An arginine at the very end of the target chain placed a positive charge beside a hydrophobic patch and an exposed strand edge. The target was a DUF3846 domain-containing protein from Betaproteobacteria, and the binder was a nanobody. All structures and outcomes here came from computation, not from measurement.

Target sequence: MLATILYPGGKAESQELPDDEGQRLRLLQDLVGGHLEVVPVPGAQYLVAWEGAKGTTHVVNKAATAMAREAESIPPSDYLAGTVLVVPQGALR

Starting nanobody: QLQLVESGGGLVQAGGSMRLSCAASRNIVDYETGWHRQAPGKQRELVAKIYRGSTEYADSVKGRFTISRDNTKNTVYLQMNSLKVEDTAVYYCAALDEYYKIRYWGQGTQVTVSS

Predicted structure:
Amino acid sequence: MLATILYPGGKAESQELPDDEGQRLRLLQDLVGGHLEVVPVPGAQYLVAWEGAKGTTHVVNKAATAMAREAESIPPSDYLAGTVLVVPQGALR
Amino acid sequence: QLQLVESGGGLVQAGGSMRLSCAASRNIVDYETGWHRQAPGKQRELVAKIYRGSTEYADSVKGRFTISRDNTKNTVYLQMNSLKVEDTAVYYCAALDEYYKIRYWGQGTQVTVSS
Repeated sequence: MLATILYPGGKAESQELPDDEGQRLRLLQDLVGGHLEVVPVPGAQYLVAWEGAKGTTHVVNKAATAMAREAESIPPSDYLAGTVLVVPQGALR
Repeated sequence: QLQLVESGGGLVQAGGSMRLSCAASRNIVDYETGWHRQAPGKQRELVAKIYRGSTEYADSVKGRFTISRDNTKNTVYLQMNSLKVEDTAVYYCAALDEYYKIRYWGQGTQVTVSS
């Protein structure tokens, strides 16, 4: 099961997710920096971000924001910040 | 996995009423569920939430809005009465998994209150 890591600077990389649900959740939390905020996107996927990123991290994630706006999962005036993950919806409980 | 689909939004005259629904793709008994809204140029704000029968409301909607939940239908409702132009916003359903601390959002439904 693969996730894509979208860094704020525009770089992306693939991440293999553990089969164990507990280990997978901990990895996702470590990658984004905290508790998860989740919005749906096409292809049975989620964008996964740290729910505190906008309060403490200032770096807009342009690629993730564009995906969320195209999906109409956030208003045009909203954005995603920090490291954002693209995961299959089956990766979350 | 949890998907949330909002419905019931639209255009309504000030002083009118509207009921929003949020259908969840699975049982939501263990979730804190609620409604947030975002008006143009403003940050998303909590409107109302419900968890195990306990409810909370933003001060701006107390006495006018009522949140309720039917766990047998996996559906959360927001009854909005005495609507004002300032209630105009996109309304989002949210569900928080309290155990894993994962917050799921729907895609929203537009509510427009005309004078």

Residues were numbered sequentially along each chain, without an antibody scheme. In the starting model, the backbone of binder Arg103 and Trp105 hydrogen-bonded to the target strand at Leu36 and Val38. The target's terminal Arg93 formed a salt bridge with binder Asp97. This design was the current lead until a round improved on it.

The first round changed binder Arg26 to Tyr and Tyr31 to Gln in CDR1, and Ile102 to Leu in CDR3, giving a predicted loss. The first two had lain near target Arg93, while Ile102 had rested against target Leu25 and Leu36. The variant could not be placed reliably, and no single mutation could be blamed.

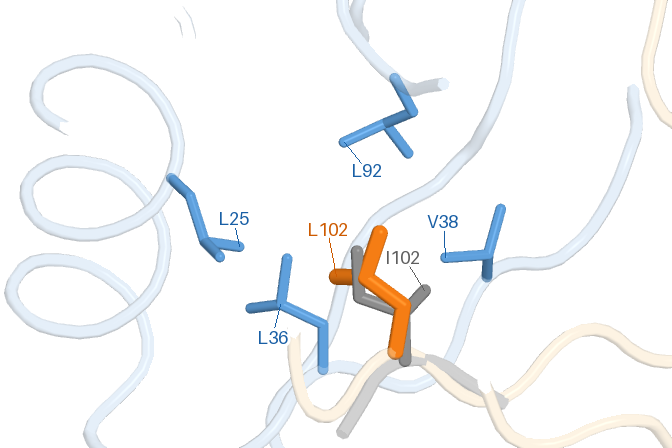
Ile102 to Leu near target Leu25, Leu36, Val38 and Leu92, with the old side chain gray, the new one orange and target residues blue. In every panel, a dashed line is a polar contact in that particular model; the text counts only contacts that most of the models share.

Mutating Tyr104 to Glu in CDR3 was computed to be unfavorable. The ring had covered target Val38 and Tyr46, a surface probably ill suited to a carboxylate, although no dependable model of the variant emerged.

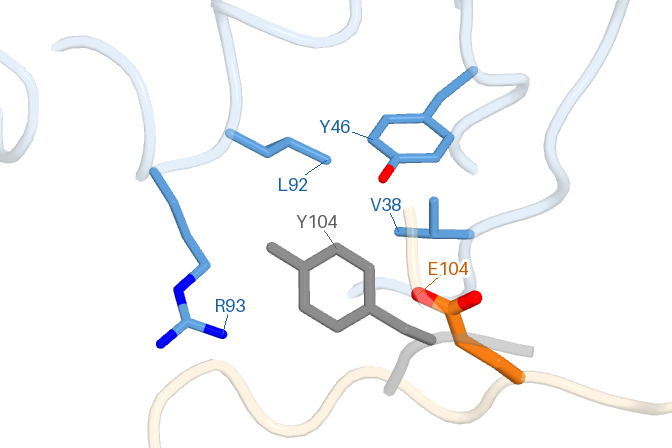
Tyr104 to Glu, with target Val38, Tyr46, Leu92 and Arg93.

Ile102 to Pro was predicted to weaken binding and left the binding mode uncertain. Proline may have filled the space by target Leu25 and Leu36 poorly, or distorted the backbone beside the strand pairing.

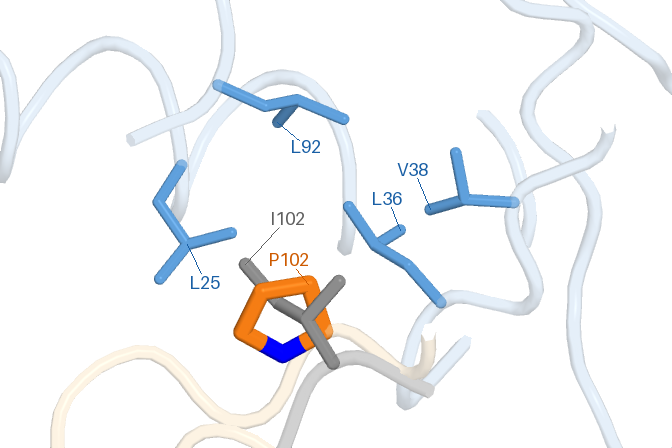
Ile102 to Pro, with target Leu25, Leu36, Val38 and Leu92.

The calculation disfavored Arg103 to Phe combined with Tyr104 to Val, and found no convincing arrangement for the complex. These CDR3 mutations removed the charge that had paired with target Glu51 and the ring that had covered target Val38 and Tyr46. Either could have mattered.

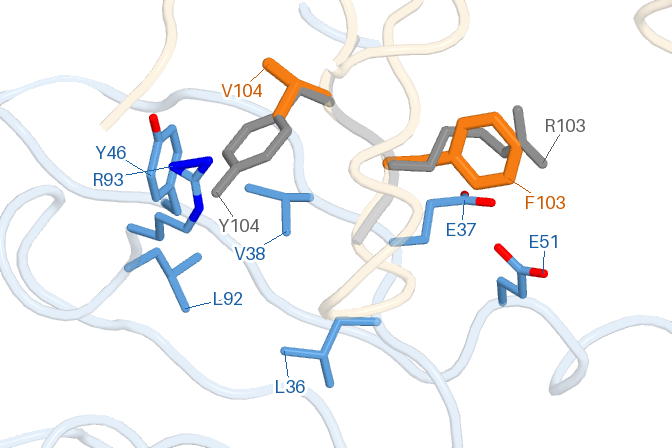
Arg103 to Phe and Tyr104 to Val, overlaid on the earlier pose near target Val38, Tyr46 and Glu51.

Predicted affinity decreased with Ile102 to Phe. Without a trustworthy structure, it could only be inferred that the ring was too bulky beside target Leu25 and Leu36.

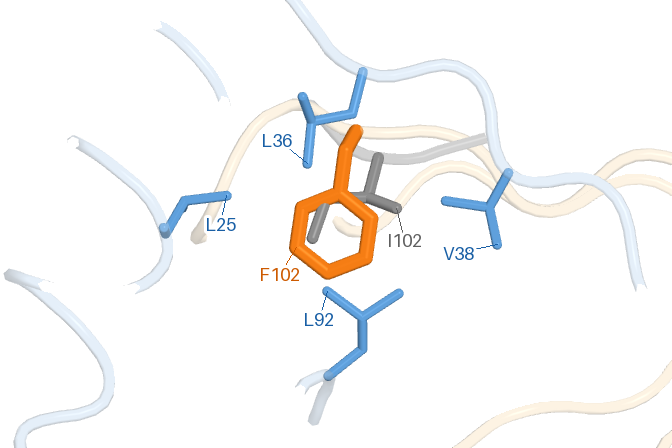
Ile102 to Phe, with target Leu25, Leu36, Val38 and Leu92.

In round six, Asp97 to Leu in CDR3 brought a predicted loss. Leucine could not replace the salt bridge to target Arg93, a plausible cause, though the new contacts were unresolved.

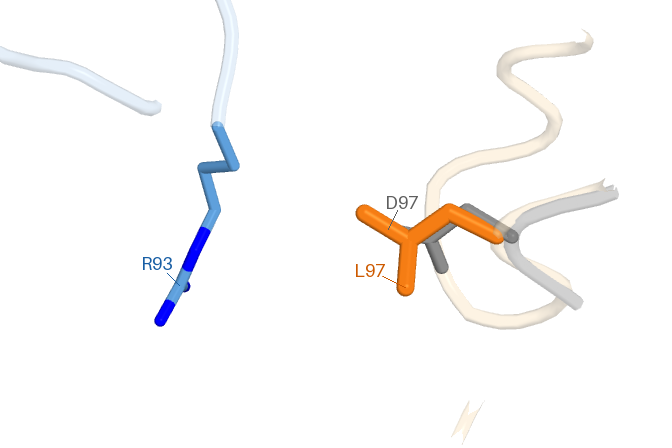
Asp97 to Leu beside target Arg93.

Tyr100 to Phe, Ile102 to Val and Arg103 to Ile were together computed to be unfavorable. These CDR3 residues had between them engaged target Leu25, Leu36, Val38, Glu51 and Arg93. The resulting model was unreliable, and the three effects could not be separated.

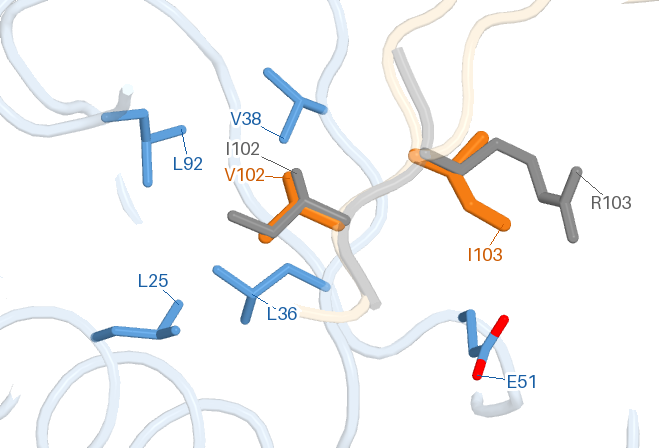
Arg103 to Ile and Ile102 to Val, with target Leu25, Leu36, Val38, Glu51 and Leu92.

Arg26 to Tyr alone was disfavored by the calculation. It removed a positive charge near target Arg93, which should have eased repulsion, yet the binder's placement became uncertain. The contacts did not explain this result.

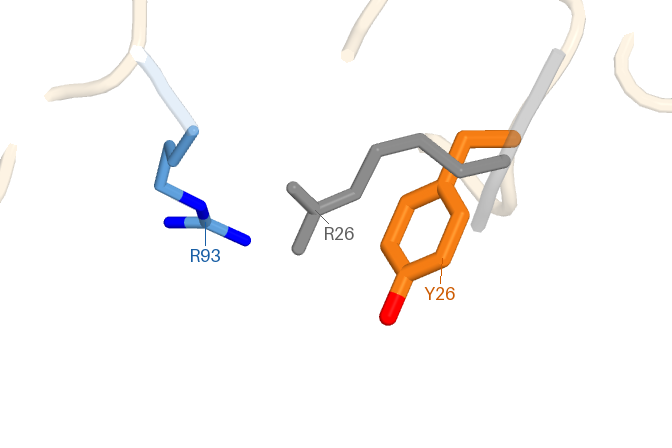
Arg26 to Tyr beside target Arg93.

Arg103 to Ile alone was predicted to weaken binding, with no well-defined complex. Isoleucine could in principle make the same backbone bonds to target Leu36 and Val38, so the loss pointed to the arginine side chain, which had paired with target Glu51.

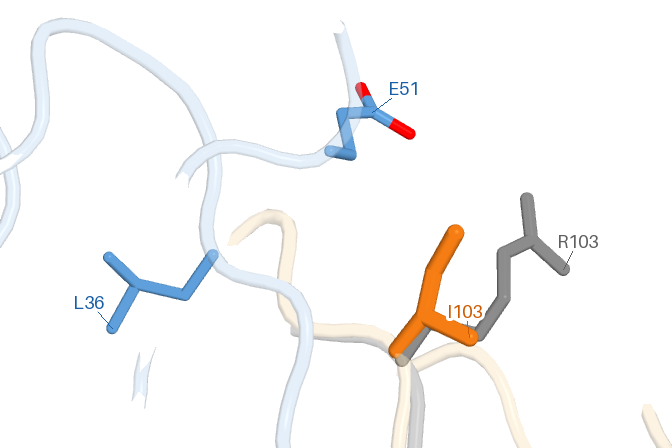
Arg103 to Ile, with target Leu36 and Glu51.

Round ten combined Tyr31 to Asp, Glu56 to Asp in CDR2 and Lys101 to Arg in CDR3, leaving predicted affinity essentially unchanged. Arginine lay against target His35 as lysine had, binder position 31 gave up only a glancing contact with target Arg93, and position 56 had no stable partner. These mutations were not carried forward.

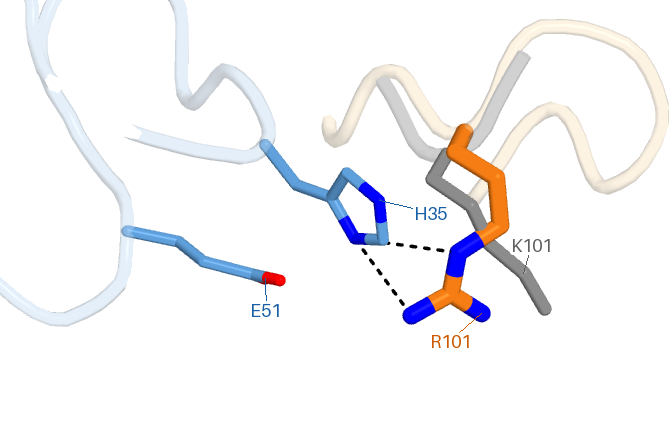
Lys101 to Arg, with target His35 and Glu51.

Tyr99 to Glu in CDR3 produced a predicted gain. The tyrosine had made no consistent contact, whereas glutamate formed a salt bridge with target Arg93, apparently adding an attraction at little cost. This variant became the current lead.

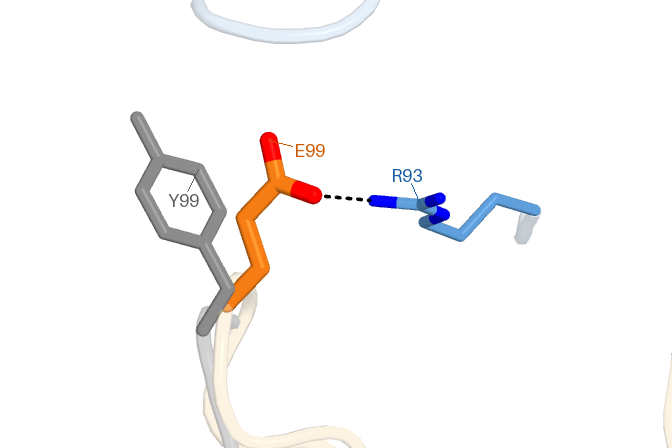
Tyr99 to Glu beside target Arg93.

The calculation favored Tyr100 to Ser, which was also kept. Tyrosine had hydrogen-bonded to target Glu21 and leaned on target Leu25 and Arg93, while serine only grazed target Leu25 and Gln29. Elsewhere, binder Gln1 and Arg26 gained hydrogen bonds to the target backbone at Gly90 and Arg93, respectively, and binder Arg44 no longer sat close to the similarly charged target Lys54. The smaller residue may have let the whole nanobody settle more comfortably.

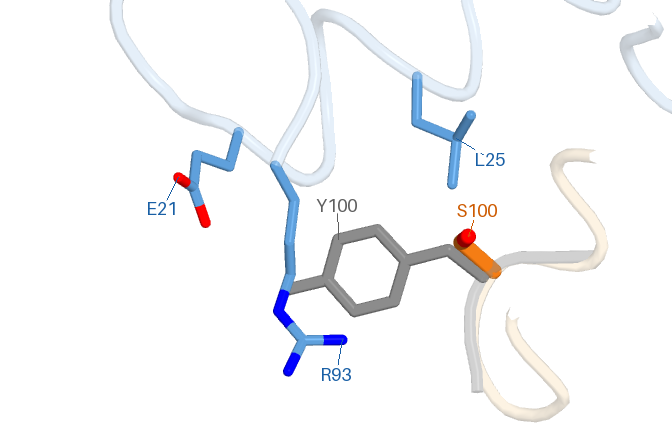
Tyr100 to Ser, with target Glu21, Leu25 and Arg93.

With Arg103 to Lys, predicted affinity decreased. The backbone bonds survived, but the salt bridge to target Glu51 did not. Lysine lay against target Glu37, which lost its packing with binder Trp105. Positive charge alone seemed insufficient without arginine's reach and shape.

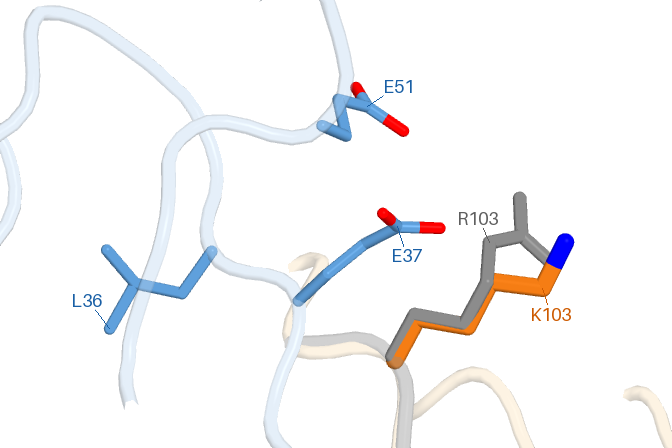
Arg103 to Lys, with target Leu36, Glu37 and Glu51.

Asp97 to Tyr was computed to be unfavorable. Packing against target Arg93 replaced the salt bridge. Although binder Tyr31 gained a hydrogen bond to that arginine, binder Gln1 and Arg26 lost bonds to the end of the target chain, suggesting that the ring disturbed this network.

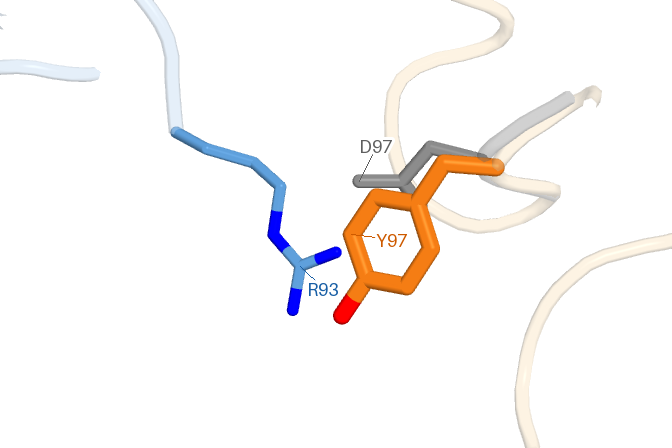
Asp97 to Tyr beside target Arg93.

Thr33 to Val in CDR1 together with Ile102 to Val was predicted to strengthen binding, and both entered the current lead. Binder position 33 made no lasting target contact before or after. Val102 still met target Leu36 and Val38 but no longer reached Leu25 or Leu92. A compact, branched side chain appeared sufficient, but the contacts did not explain the gain or assign it to either mutation.

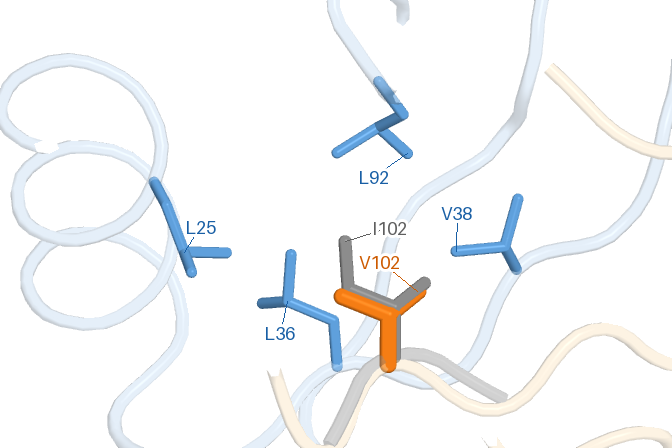
Ile102 to Val, with target Leu25, Leu36, Val38 and Leu92.

Tyr31 to Phe with Arg103 to Glu caused a large predicted loss and yielded no credible complex. In the current lead, Tyr31 had only brushed target Arg93, and Arg103 had kept its backbone bonds without a salt bridge. Repulsion between the new glutamate and target Glu37 and Glu51 was a plausible cause, though that mutation was not tested alone.

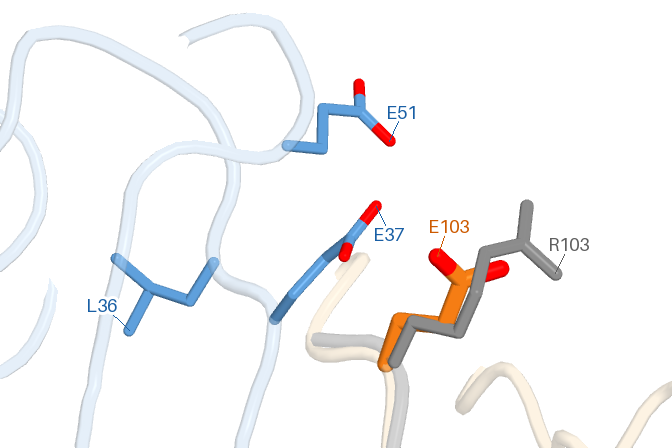
Arg103 to Glu, overlaid on the earlier pose near target Leu36, Glu37 and Glu51.

Val29 to Asn in CDR1, Glu56 to Asp and Tyr104 to Trp together gave a large predicted gain and were retained. Binder positions 29 and 56 had no persistent target contacts in either form. Tryptophan covered target Val38, Tyr46 and Leu92, as tyrosine had, and also reached Arg93. In the binder framework, Gln38 and Gly41 gained hydrogen bonds to target Asp78 and Ser77, respectively, while target Arg93 lost its salt bridge with binder Asp97 and its backbone bond with binder Gln1. The broader ring offered a natural explanation, but its share was not isolated.

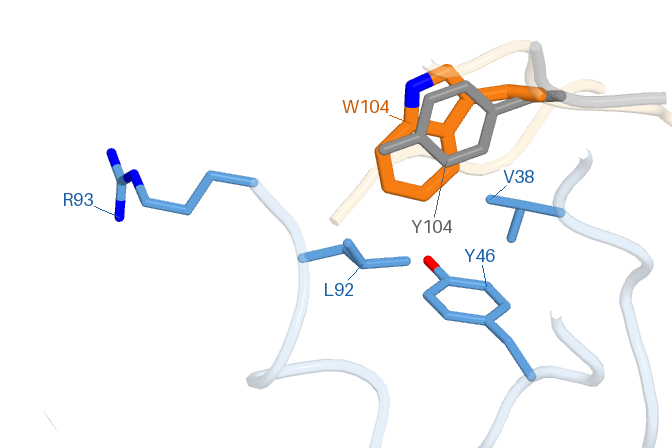
Tyr104 to Trp, with target Val38, Tyr46, Leu92 and Arg93.

This variant was the best overall, with a confidently modelled interface and a large predicted gain over the start. It carried Val29 to Asn, Thr33 to Val, Glu56 to Asp, Tyr99 to Glu, Tyr100 to Ser, Ile102 to Val and Tyr104 to Trp.

Final nanobody: QLQLVESGGGLVQAGGSMRLSCAASRNINDYEVGWHRQAPGKQRELVAKIYRGSTDYADSVKGRFTISRDNTKNTVYLQMNSLKVEDTAVYYCAALDEESKVRWWGQGTQVTVSS

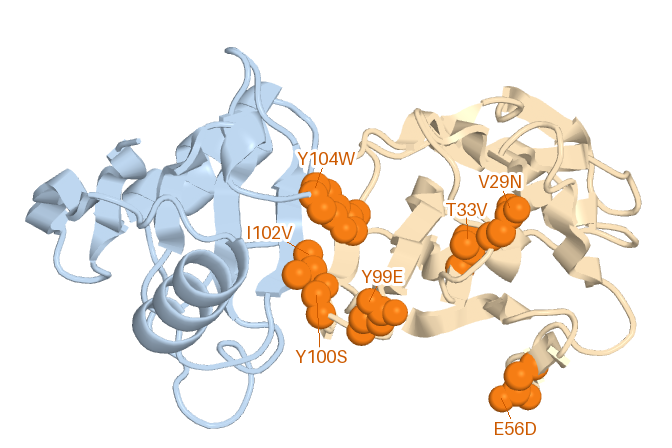
The final complex, with the target pale blue, the binder pale orange and side chains that differ from the start as orange spheres.

Overall, the predictions favored a binder whose residues 103 and 105 paired with the target strand at Leu36 and Val38, supported by framework contacts to target Tyr46, Pro75, Asp78 and Gln89. They preferred arginine at binder position 103, which finally paired with target Glu37, and a large aromatic ring at 104. The best design had a compact, branched hydrophobe at 102 and a small residue at 100. Acidic side chains at binder positions 97 and 99 were favored near target Arg93, although neither salt bridge persisted in the final model. The calculation disfavored single mutations to proline or phenylalanine at 102, lysine or isoleucine at 103, glutamate at 104, leucine or tyrosine at 97, and tyrosine at 26.